# Fitting an antibody to a mixed surface on a DUF6894 protein

How can one binding surface satisfy both greasy side chains and exposed carboxylates? That is the problem posed by this site on a DUF6894 domain-containing protein from Rhizobium sp. BK313, where hydrophobic patches lie among acidic residues. Nonpolar groups favor burial, while charges need water or a polar partner.

The target sequence is: MTKVFFTTTDKDGVIVGDTGYDYPDLIAAIAQAKATLAEMASDNIPLQAGDVLSVSIENVRRDTVATMRLVFQIEFPTSAV

The starting antibody Fv is: VH: QVQLQQSDAELVKPGASVKISCKASGYDLFSSYMHWAKQKPEQGLEWIGYIFNLVGYEKYNEKFKGKATLTADKSSSTAYMQLNSLTSEDSAVYFCKRSEQDHWGQGTTLTVSS VL: DIQMTQSPASLSVSVGETVTITCRASENIYNIEAWYQQKQGKSPQLLVYATSNLADGVPSRFSGSGSGTQYSLKINSLQSEDFGSYYCQHRHGGARTFGGGTRLEIK

Predicted structure:
Amino acid sequence: MTKVFFTTTDKDGVIVGDTGYDYPDLIAAIAQAKATLAEMASDNIPLQAGDVLSVSIENVRRDTVATMRLVFQIEFPTSAV
Amino acid sequence: QVQLQQSDAELVKPGASVKISCKASGYDLFSSYMHWAKQKPEQGLEWIGYIFNLVGYEKYNEKFKGKATLTADKSSSTAYMQLNSLTSEDSAVYFCKRSEQDHWGQGTTLTVSS
Amino acid sequence: DIQMTQSPASLSVSVGETVTITCRASENIYNIEAWYQQKQGKSPQLLVYATSNLADGVPSRFSGSGSGTQYSLKINSLQSEDFGSYYCQHRHGGARTFGGGTRLEIK
Repeated sequence: MTKVFFTTTDKDGVIVGDTGYDYPDLIAAIAQAKATLAEMASDNIPLQAGDVLSVSIENVRRDTVATMRLVFQIEFPTSAV
Repeated sequence: QVQLQQSDAELVKPGASVKISCKASGYDLFSSYMHWAKQKPEQGLEWIGYIFNLVGYEKYNEKFKGKATLTADKSSSTAYMQLNSLTSEDSAVYFCKRSEQDHWGQGTTLTVSS
Repeated sequence: DIQMTQSPASLSVSVGETVTITCRASENIYNIEAWYQQKQGKSPQLLVYATSNLADGVPSRFSGSGSGTQYSLKINSLQSEDFGSYYCQHRHGGARTFGGGTRLEIK
């Protein structure tokens, strides 16, 4: 078991989790963070171009050991003549 | 299959507190937002707030700050709403709702008798 | 807080008629707007999300439209099962504010 903390970031700010949670390993914590990021994307609609949502995983010393980001972008093709 | 099962109806006296539960199954409550809404008899819906369990974040409609407290328990997959200092204005049906998905609890009727 | 002003508060119409319910937001909500139907004694059910997208299983006689501060729900060829209450909702900025509701009664 490893204890981790989560920090989330969206367009409205950073929320630092104060409670540590136990997971079998970092891969399990990443799975939790992936599921969370999907729910955050749903709740932050509509996204604007350049919006970034993130979930960071921290160890017990509050060092970041992984960060997952969703980046929303709109790309328009260059017009051709 | 997602299901939100709320606690049974409550009859309470003015000035008391009550804690309404919402047990989630079929998805991970901890990765989600849980919203709560109030509906007085023959009146509209009011959003109370939500809890985002992963980071322990709560957002409230200003009208309900100090009235409602939202919590959740990971091990039992249950969200809670506590209502304090009850008055007859708090008599209503209360719903829990998963985030943006259309998954609602069945409602909990609260009656505050004067 | 963003306010949602919904009209009319009630409406009595015959089966087969067309109904339009409107909702005005106190500021731009950028199409982050939904409509719910609620039958008496039941939980609300989503009809429309993101202004114009029908939720799964919703009949095509329902349609949503709008932008900025003005939004509407239209019901074509009203059916007897369509009576009940209708609510608009904004979801902008993490808040979830409902309109005052429209009670739709079948004549």

Binder residues are marked HC (heavy chain) or LC (light chain) and numbered sequentially along each chain; unmarked residues belong to the target. All structures and shifts in binding described here come from computation, and none has been checked by experiment. Each round alters the current lead, the best design up to that point.

## The second and third HC loops

What happens with G to D at HC position 56, where glycine has no lasting contact with the target? The replacement is predicted to improve binding, and this design becomes the current lead. The aspartate finds no steady partner either, but elsewhere HC F30 reaches Q32, HC H35 hydrogen-bonds to D43, and HC K59 forms a salt bridge with D12. The benefit may be indirect, perhaps through a change in loop shape.

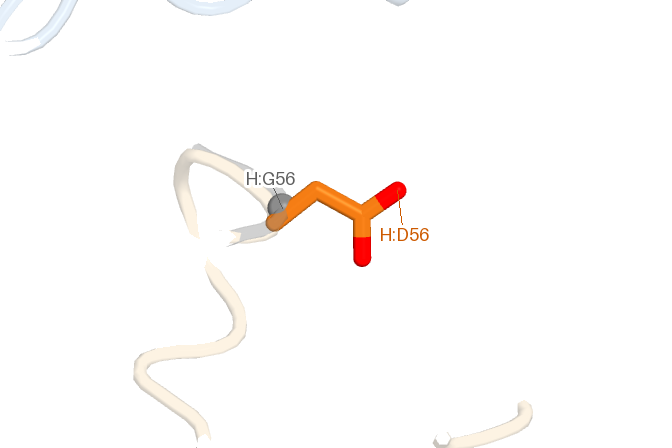
G to D at HC position 56, with the old residue gray, the new one orange and no target residue near enough to draw in the blue used for the target. Dashes in these pictures mark polar contacts in a single prediction; the discussion ignores those that don't recur across predictions.

Next, what does E to L at HC position 100 do? The glutamate lies against S42 and D43, hydrogen-bonding to D43 through its backbone while placing like charges close together. Predicted binding is essentially unchanged, so the lead stays. Leucine trades those contacts for one with I45, and relief from repulsion may roughly offset what is lost.

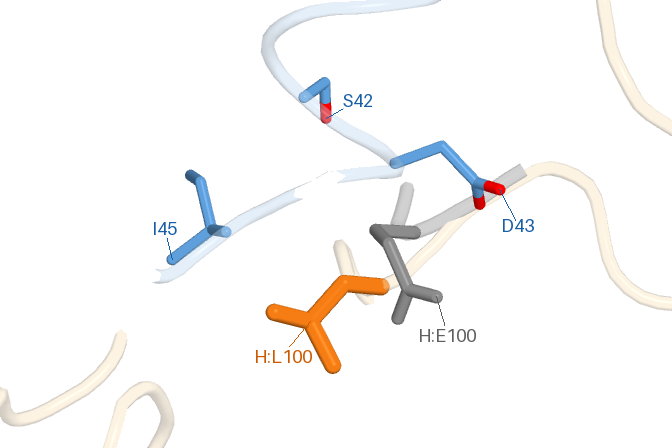
E to L at HC position 100, beside target S42, D43 and I45.

## Opposite the target's carboxylates

How does the design respond to Y to G at HC position 33 together with Y to A at HC position 50? The first tyrosine rests against M40 and D43, and the second hydrogen-bonds to D12. The pair is predicted to impair binding severely. No reliable bound arrangement emerges. Removing both rings plausibly hollows out the binding surface, though this round cannot divide the blame.

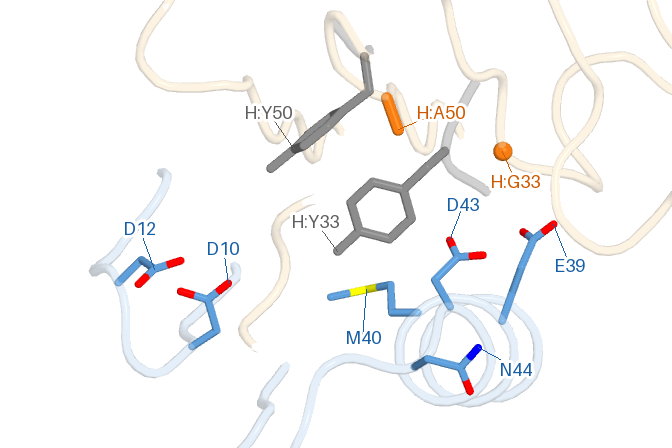
Y to G at HC position 33 and Y to A at HC position 50, near target D12, M40 and D43.

What about Y to L at HC position 50 alone, again changing the partner of D12? Predicted binding is much weaker, and the model cannot place the antibody with confidence. Leucine keeps hydrophobic character but lacks both the hydroxyl and the flat ring, so either polar bonding or structural support could be what is missing.

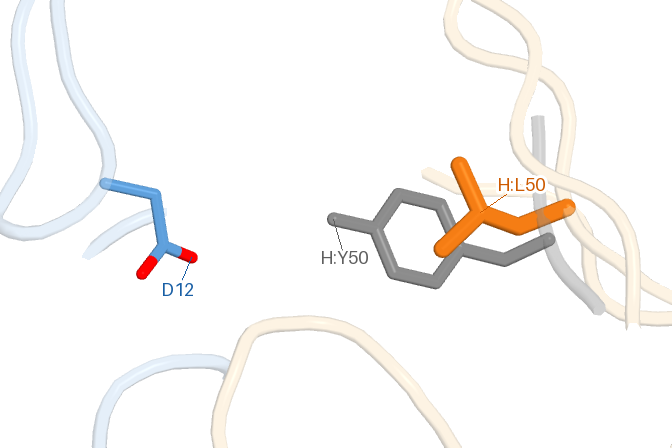
Y to L at HC position 50, near target D12.

HC S32 touches E39 and hydrogen-bonds to it. What follows from S to D at this position? The predicted effect is strongly negative, with no dependable binding geometry. Serine can donate a hydrogen bond to a carboxylate, whereas aspartate would normally bring a second negative charge, making repulsion a likely cause.

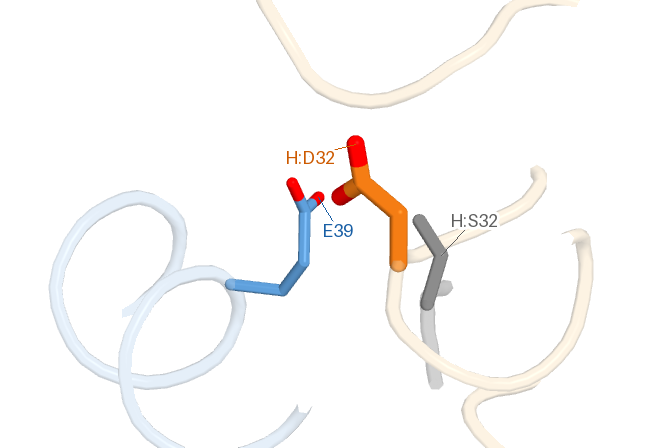
S to D at HC position 32, overlaid on the lead's pose beside target E39.

And if S to E at HC position 32, facing E39, is combined with R to G at LC position 91, which has no steady target contact? This variant is predicted to bind far more weakly, and its placement is again uncertain. A longer acid may meet the same repulsion, although the loss of the LC arginine could also contribute.

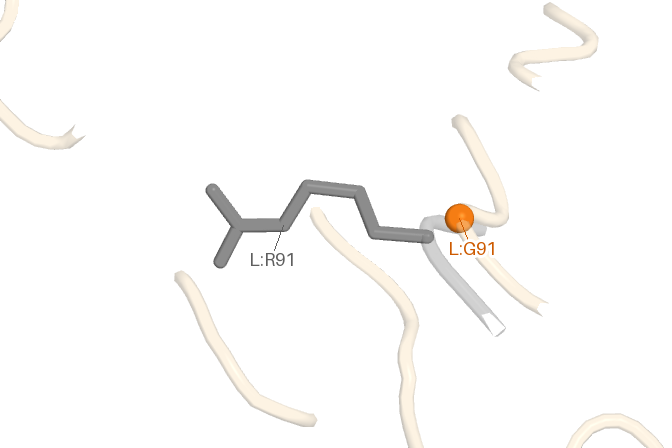
R to G at LC position 91, overlaid on the lead's pose, with no target residue close enough to draw.

What comes of pairing Y to F at HC position 50 with R to T at LC position 96? The tyrosine bonds to D12, while the arginine forms a salt bridge with D43 and hydrogen-bonds to its backbone. The pair is predicted to destabilize the complex greatly, so the lead stays.

Neither new residue holds a steady contact. HC H35 also loses D43, HC K59 loses D12, and HC Y33 leaves M40, despite new hydrogen bonds to T19, Y21 and T36 elsewhere. Stripping partners from the target's aspartates probably costs more than those bonds return, but the two replacements cannot be judged separately.

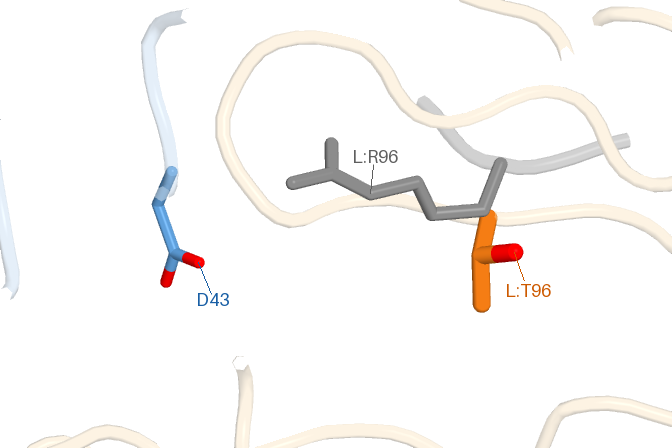
R to T at LC position 96, beside target D43.

## Along the helix and neighboring strands

HC S31 sits against A35 and T36, and HC H35 hydrogen-bonds to D43. How do S to M at HC position 31 and H to R at HC position 35 fare together? They are predicted to impair binding. Methionine reaches Y21 and Q32, with a backbone hydrogen bond to T36, and arginine forms a salt bridge with D43. However, HC D28 and HC F30 lose Q32, and HC S32 no longer rests against E39. The larger side chains may unseat this loop from the helix.

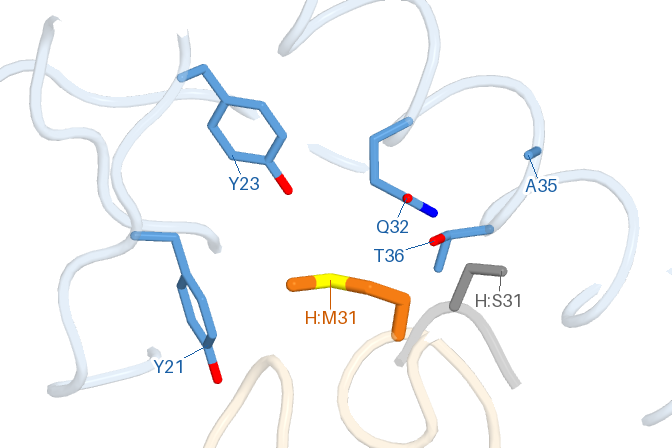
S to M at HC position 31, among target Y21, Q32, A35 and T36.

What is the effect of F to M at HC position 52 with Y to L at HC position 57? The phenylalanine spans T8, T36 and M40, and the tyrosine touches I15. Predicted binding is weaker. Leucine still reaches I15, but methionine retains only T36. This suggests that a flexible chain covers the patch less fully than a ring, though either replacement may contribute.

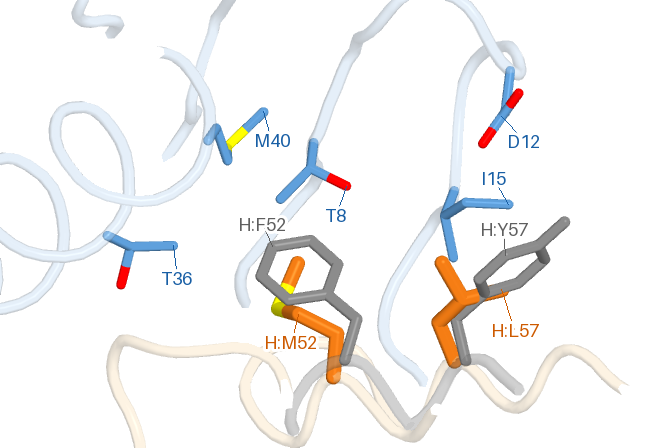
F to M at HC position 52 and Y to L at HC position 57, near target T8, I15, T36 and M40.

Nearby, HC L54 nestles against F6, Q32 and T36. What does L to A at this position bring? The replacement is predicted to destabilize the complex sharply, and no trustworthy pose is found. Alanine's methyl group is probably too short to fill the space between strand and helix.

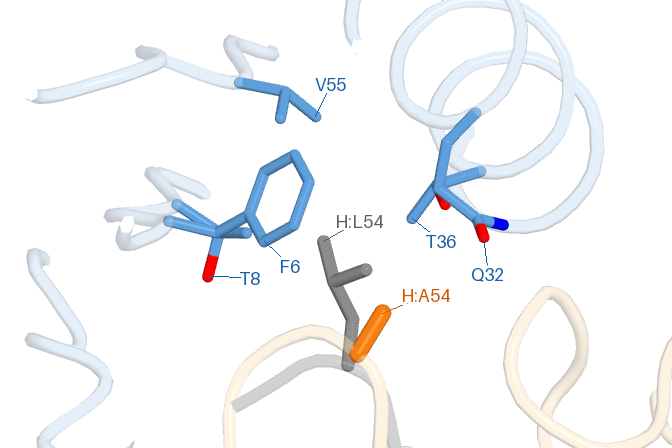
L to A at HC position 54, overlaid on the lead's pose near target F6, T8, Q32 and T36.

HC F30 contacts Y21 and Q32, while HC E100 lies beside S42 and D43. What if F to S at HC position 30 accompanies E to K at HC position 100? The predicted effect is strongly negative. Serine only grazes Y21, and lysine lies against E39 without forming a salt bridge. HC D28 and HC S31 lose their helix contacts, even as HC N53 and HC L54 engage Y21. Lost hydrophobic bulk is a plausible cause, but the charge reversal may share responsibility.

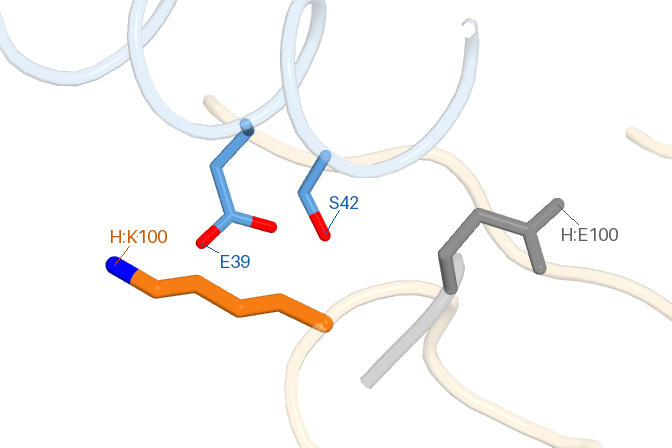
E to K at HC position 100, with the earlier binder overlaid on the new pose near target E39 and S42.

Returning to the ring that meets T8, T36 and M40, what does F to Y at HC position 52 do? The variant is predicted to bind much more weakly and has no well-defined docking position. Only a hydroxyl is added, so the space may be too tight for it or offer it no polar partner.

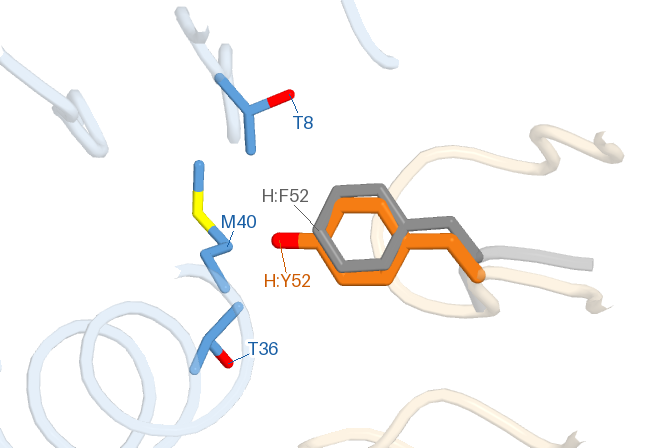
F to Y at HC position 52, near target T8, T36 and M40.

How does H to R at HC position 35 work alongside Q to Y at HC position 101? The histidine bonds to D43, and the glutamine just brushes E39 and S42. Predicted binding is weaker, and the lead is retained. Arginine forms a salt bridge with D43, and tyrosine touches and hydrogen-bonds to E39, but HC K74 leaves Y21 and HC E100 loses its backbone bond to D43. The contacts do not clearly explain the decline. Both variants carrying this arginine fall behind, although neither tests it alone.

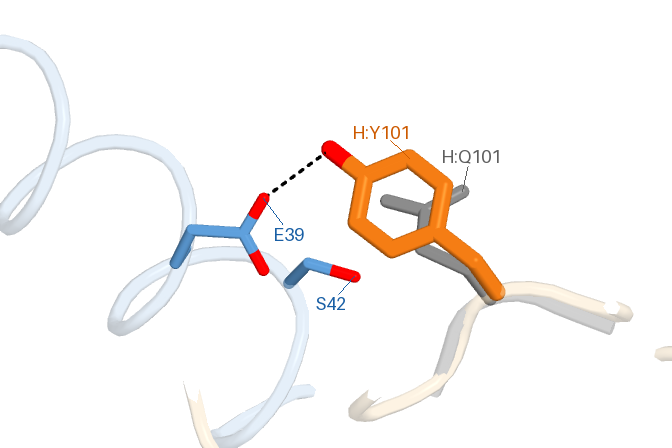
Q to Y at HC position 101, beside target E39 and S42.

## The LC loops

LC I32 touches P46, and LC G94 has no persistent target contact. What results from I to Y at LC position 32 with G to R at LC position 94? The pair is predicted to improve binding greatly, and this design becomes the current lead.

Tyrosine lies against K11, I45 and P46 and hydrogen-bonds to the P46 backbone. Arginine forms a salt bridge with D10, bonds to the D12 backbone, and rests along D12 and I15. Both appear to combine wider coverage with polar bonding, so neither gets sole credit. Meanwhile, HC H35 loses its bond to D43, and HC Y50 and HC K59 lose theirs to D12, suggesting that those links are replaceable.

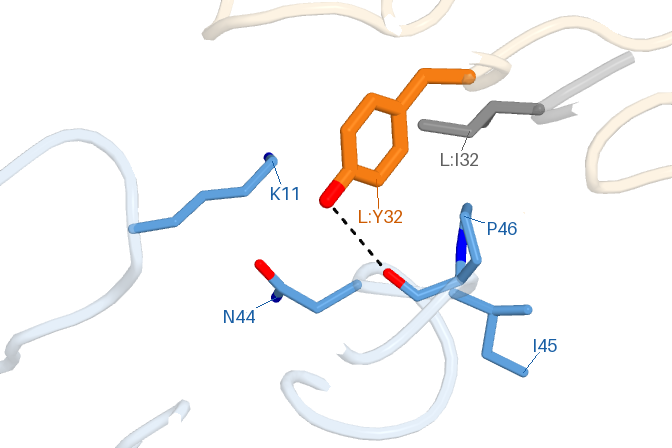
I to Y at LC position 32, among target K11, N44, I45 and P46.

## Around target Y21 and Q32

In this lead, HC N53 hydrogen-bonds to Y21 through its backbone. What changes with N to L at this position? The predicted effect is neutral, and asparagine stays. Leucine makes only glancing contact with Y21, while LC R94 gains a bond to the G13 backbone. The asparagine side chain itself seems to contribute little.

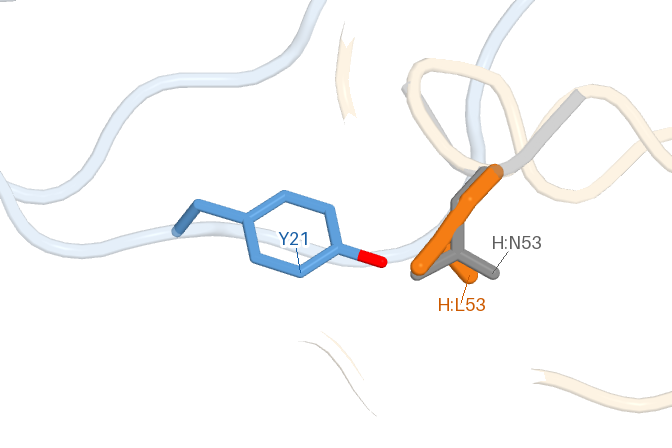
N to L at HC position 53, beside target Y21.

What about F to I at HC position 30 together with E to L at HC position 100? The phenylalanine meets Y21 and Q32, and the glutamate still sits close to the like charge of D43, with a backbone bond to it. Predicted binding is stronger, making this the current lead.

Isoleucine keeps both of the ring's partners, and leucine only skims S42 and D43. HC L54 and HC K74 gain hydrogen bonds to Y21, although a few bonds elsewhere disappear. A more compact side chain may let neighbors approach Y21 while leucine removes repulsion. Leucine alone made little difference earlier, but that was in another lead, so the credit remains shared.

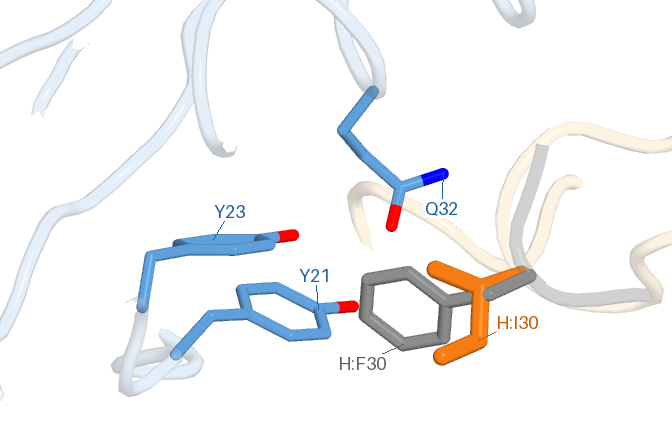
F to I at HC position 30, near target Y21, Y23 and Q32.

HC S31 now hydrogen-bonds to Q32 and T36 and lies against A35 and T36. What does S to A at this position do? Predicted binding stays about the same, so serine is kept. Alanine preserves the close fit to A35 and T36 without the hydrogen bonds, suggesting that small size matters more here than the hydroxyl.

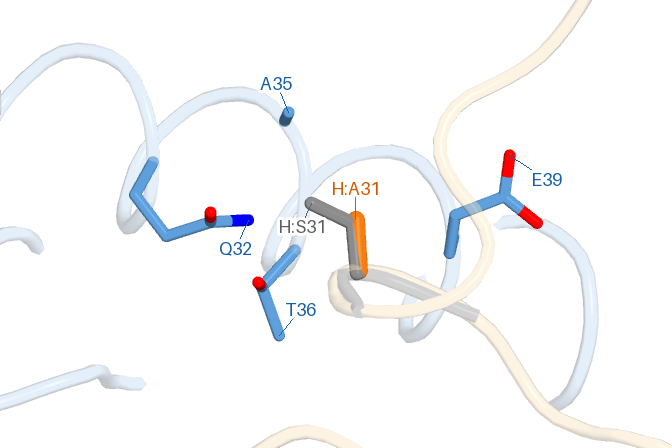
S to A at HC position 31, near target Q32, A35, T36 and E39.

## What this target wants from a binder

The best design overall carries G to D at HC position 56, F to I at HC position 30, E to L at HC position 100, I to Y at LC position 32 and G to R at LC position 94. It has a confidently modelled interface and is predicted to bind far more tightly than the starting antibody.

Its sequence is: VH: QVQLQQSDAELVKPGASVKISCKASGYDLISSYMHWAKQKPEQGLEWIGYIFNLVDYEKYNEKFKGKATLTADKSSSTAYMQLNSLTSEDSAVYFCKRSLQDHWGQGTTLTVSS VL: DIQMTQSPASLSVSVGETVTITCRASENIYNYEAWYQQKQGKSPQLLVYATSNLADGVPSRFSGSGSGTQYSLKINSLQSEDFGSYYCQHRHGRARTFGGGTRLEIK

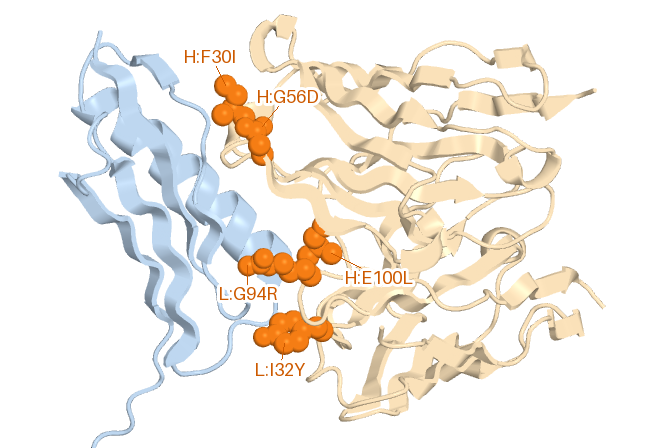
The whole final complex, with the target pale blue, the binder pale orange and side chains that differ from the start as orange spheres.

The predictions favor well-fitted hydrophobic side chains across the strands and helix: phenylalanine at HC 52 against T8, T36 and M40, leucine at HC 54 against F6, Q32 and T36, and a nonpolar residue such as isoleucine at HC 30 beside Y21. They favor small, uncharged residues at HC 31 and HC 32, and keeping the tyrosines at HC 33 and HC 50, although HC 33 is never changed alone. Aspartate is favored over glycine at HC 56, where it ends up bonding to T19.

Around the target's acids, the favored design places arginines: LC R94 at D10, LC R91 and LC R96 at D43, and HC R98 at E39. LC Y32 adds an aromatic surface and a hydrogen-bond donor beside I45 and P46.

The predictions argue against an acid at HC 32, a shortened side chain at HC 54, and either a hydroxyl on the ring at HC 52 or the loss of tyrosine at HC 50. Nor do they reward every new salt bridge, as the variants with arginine at HC 35 show. They favor charge pairing that leaves the surrounding fit intact.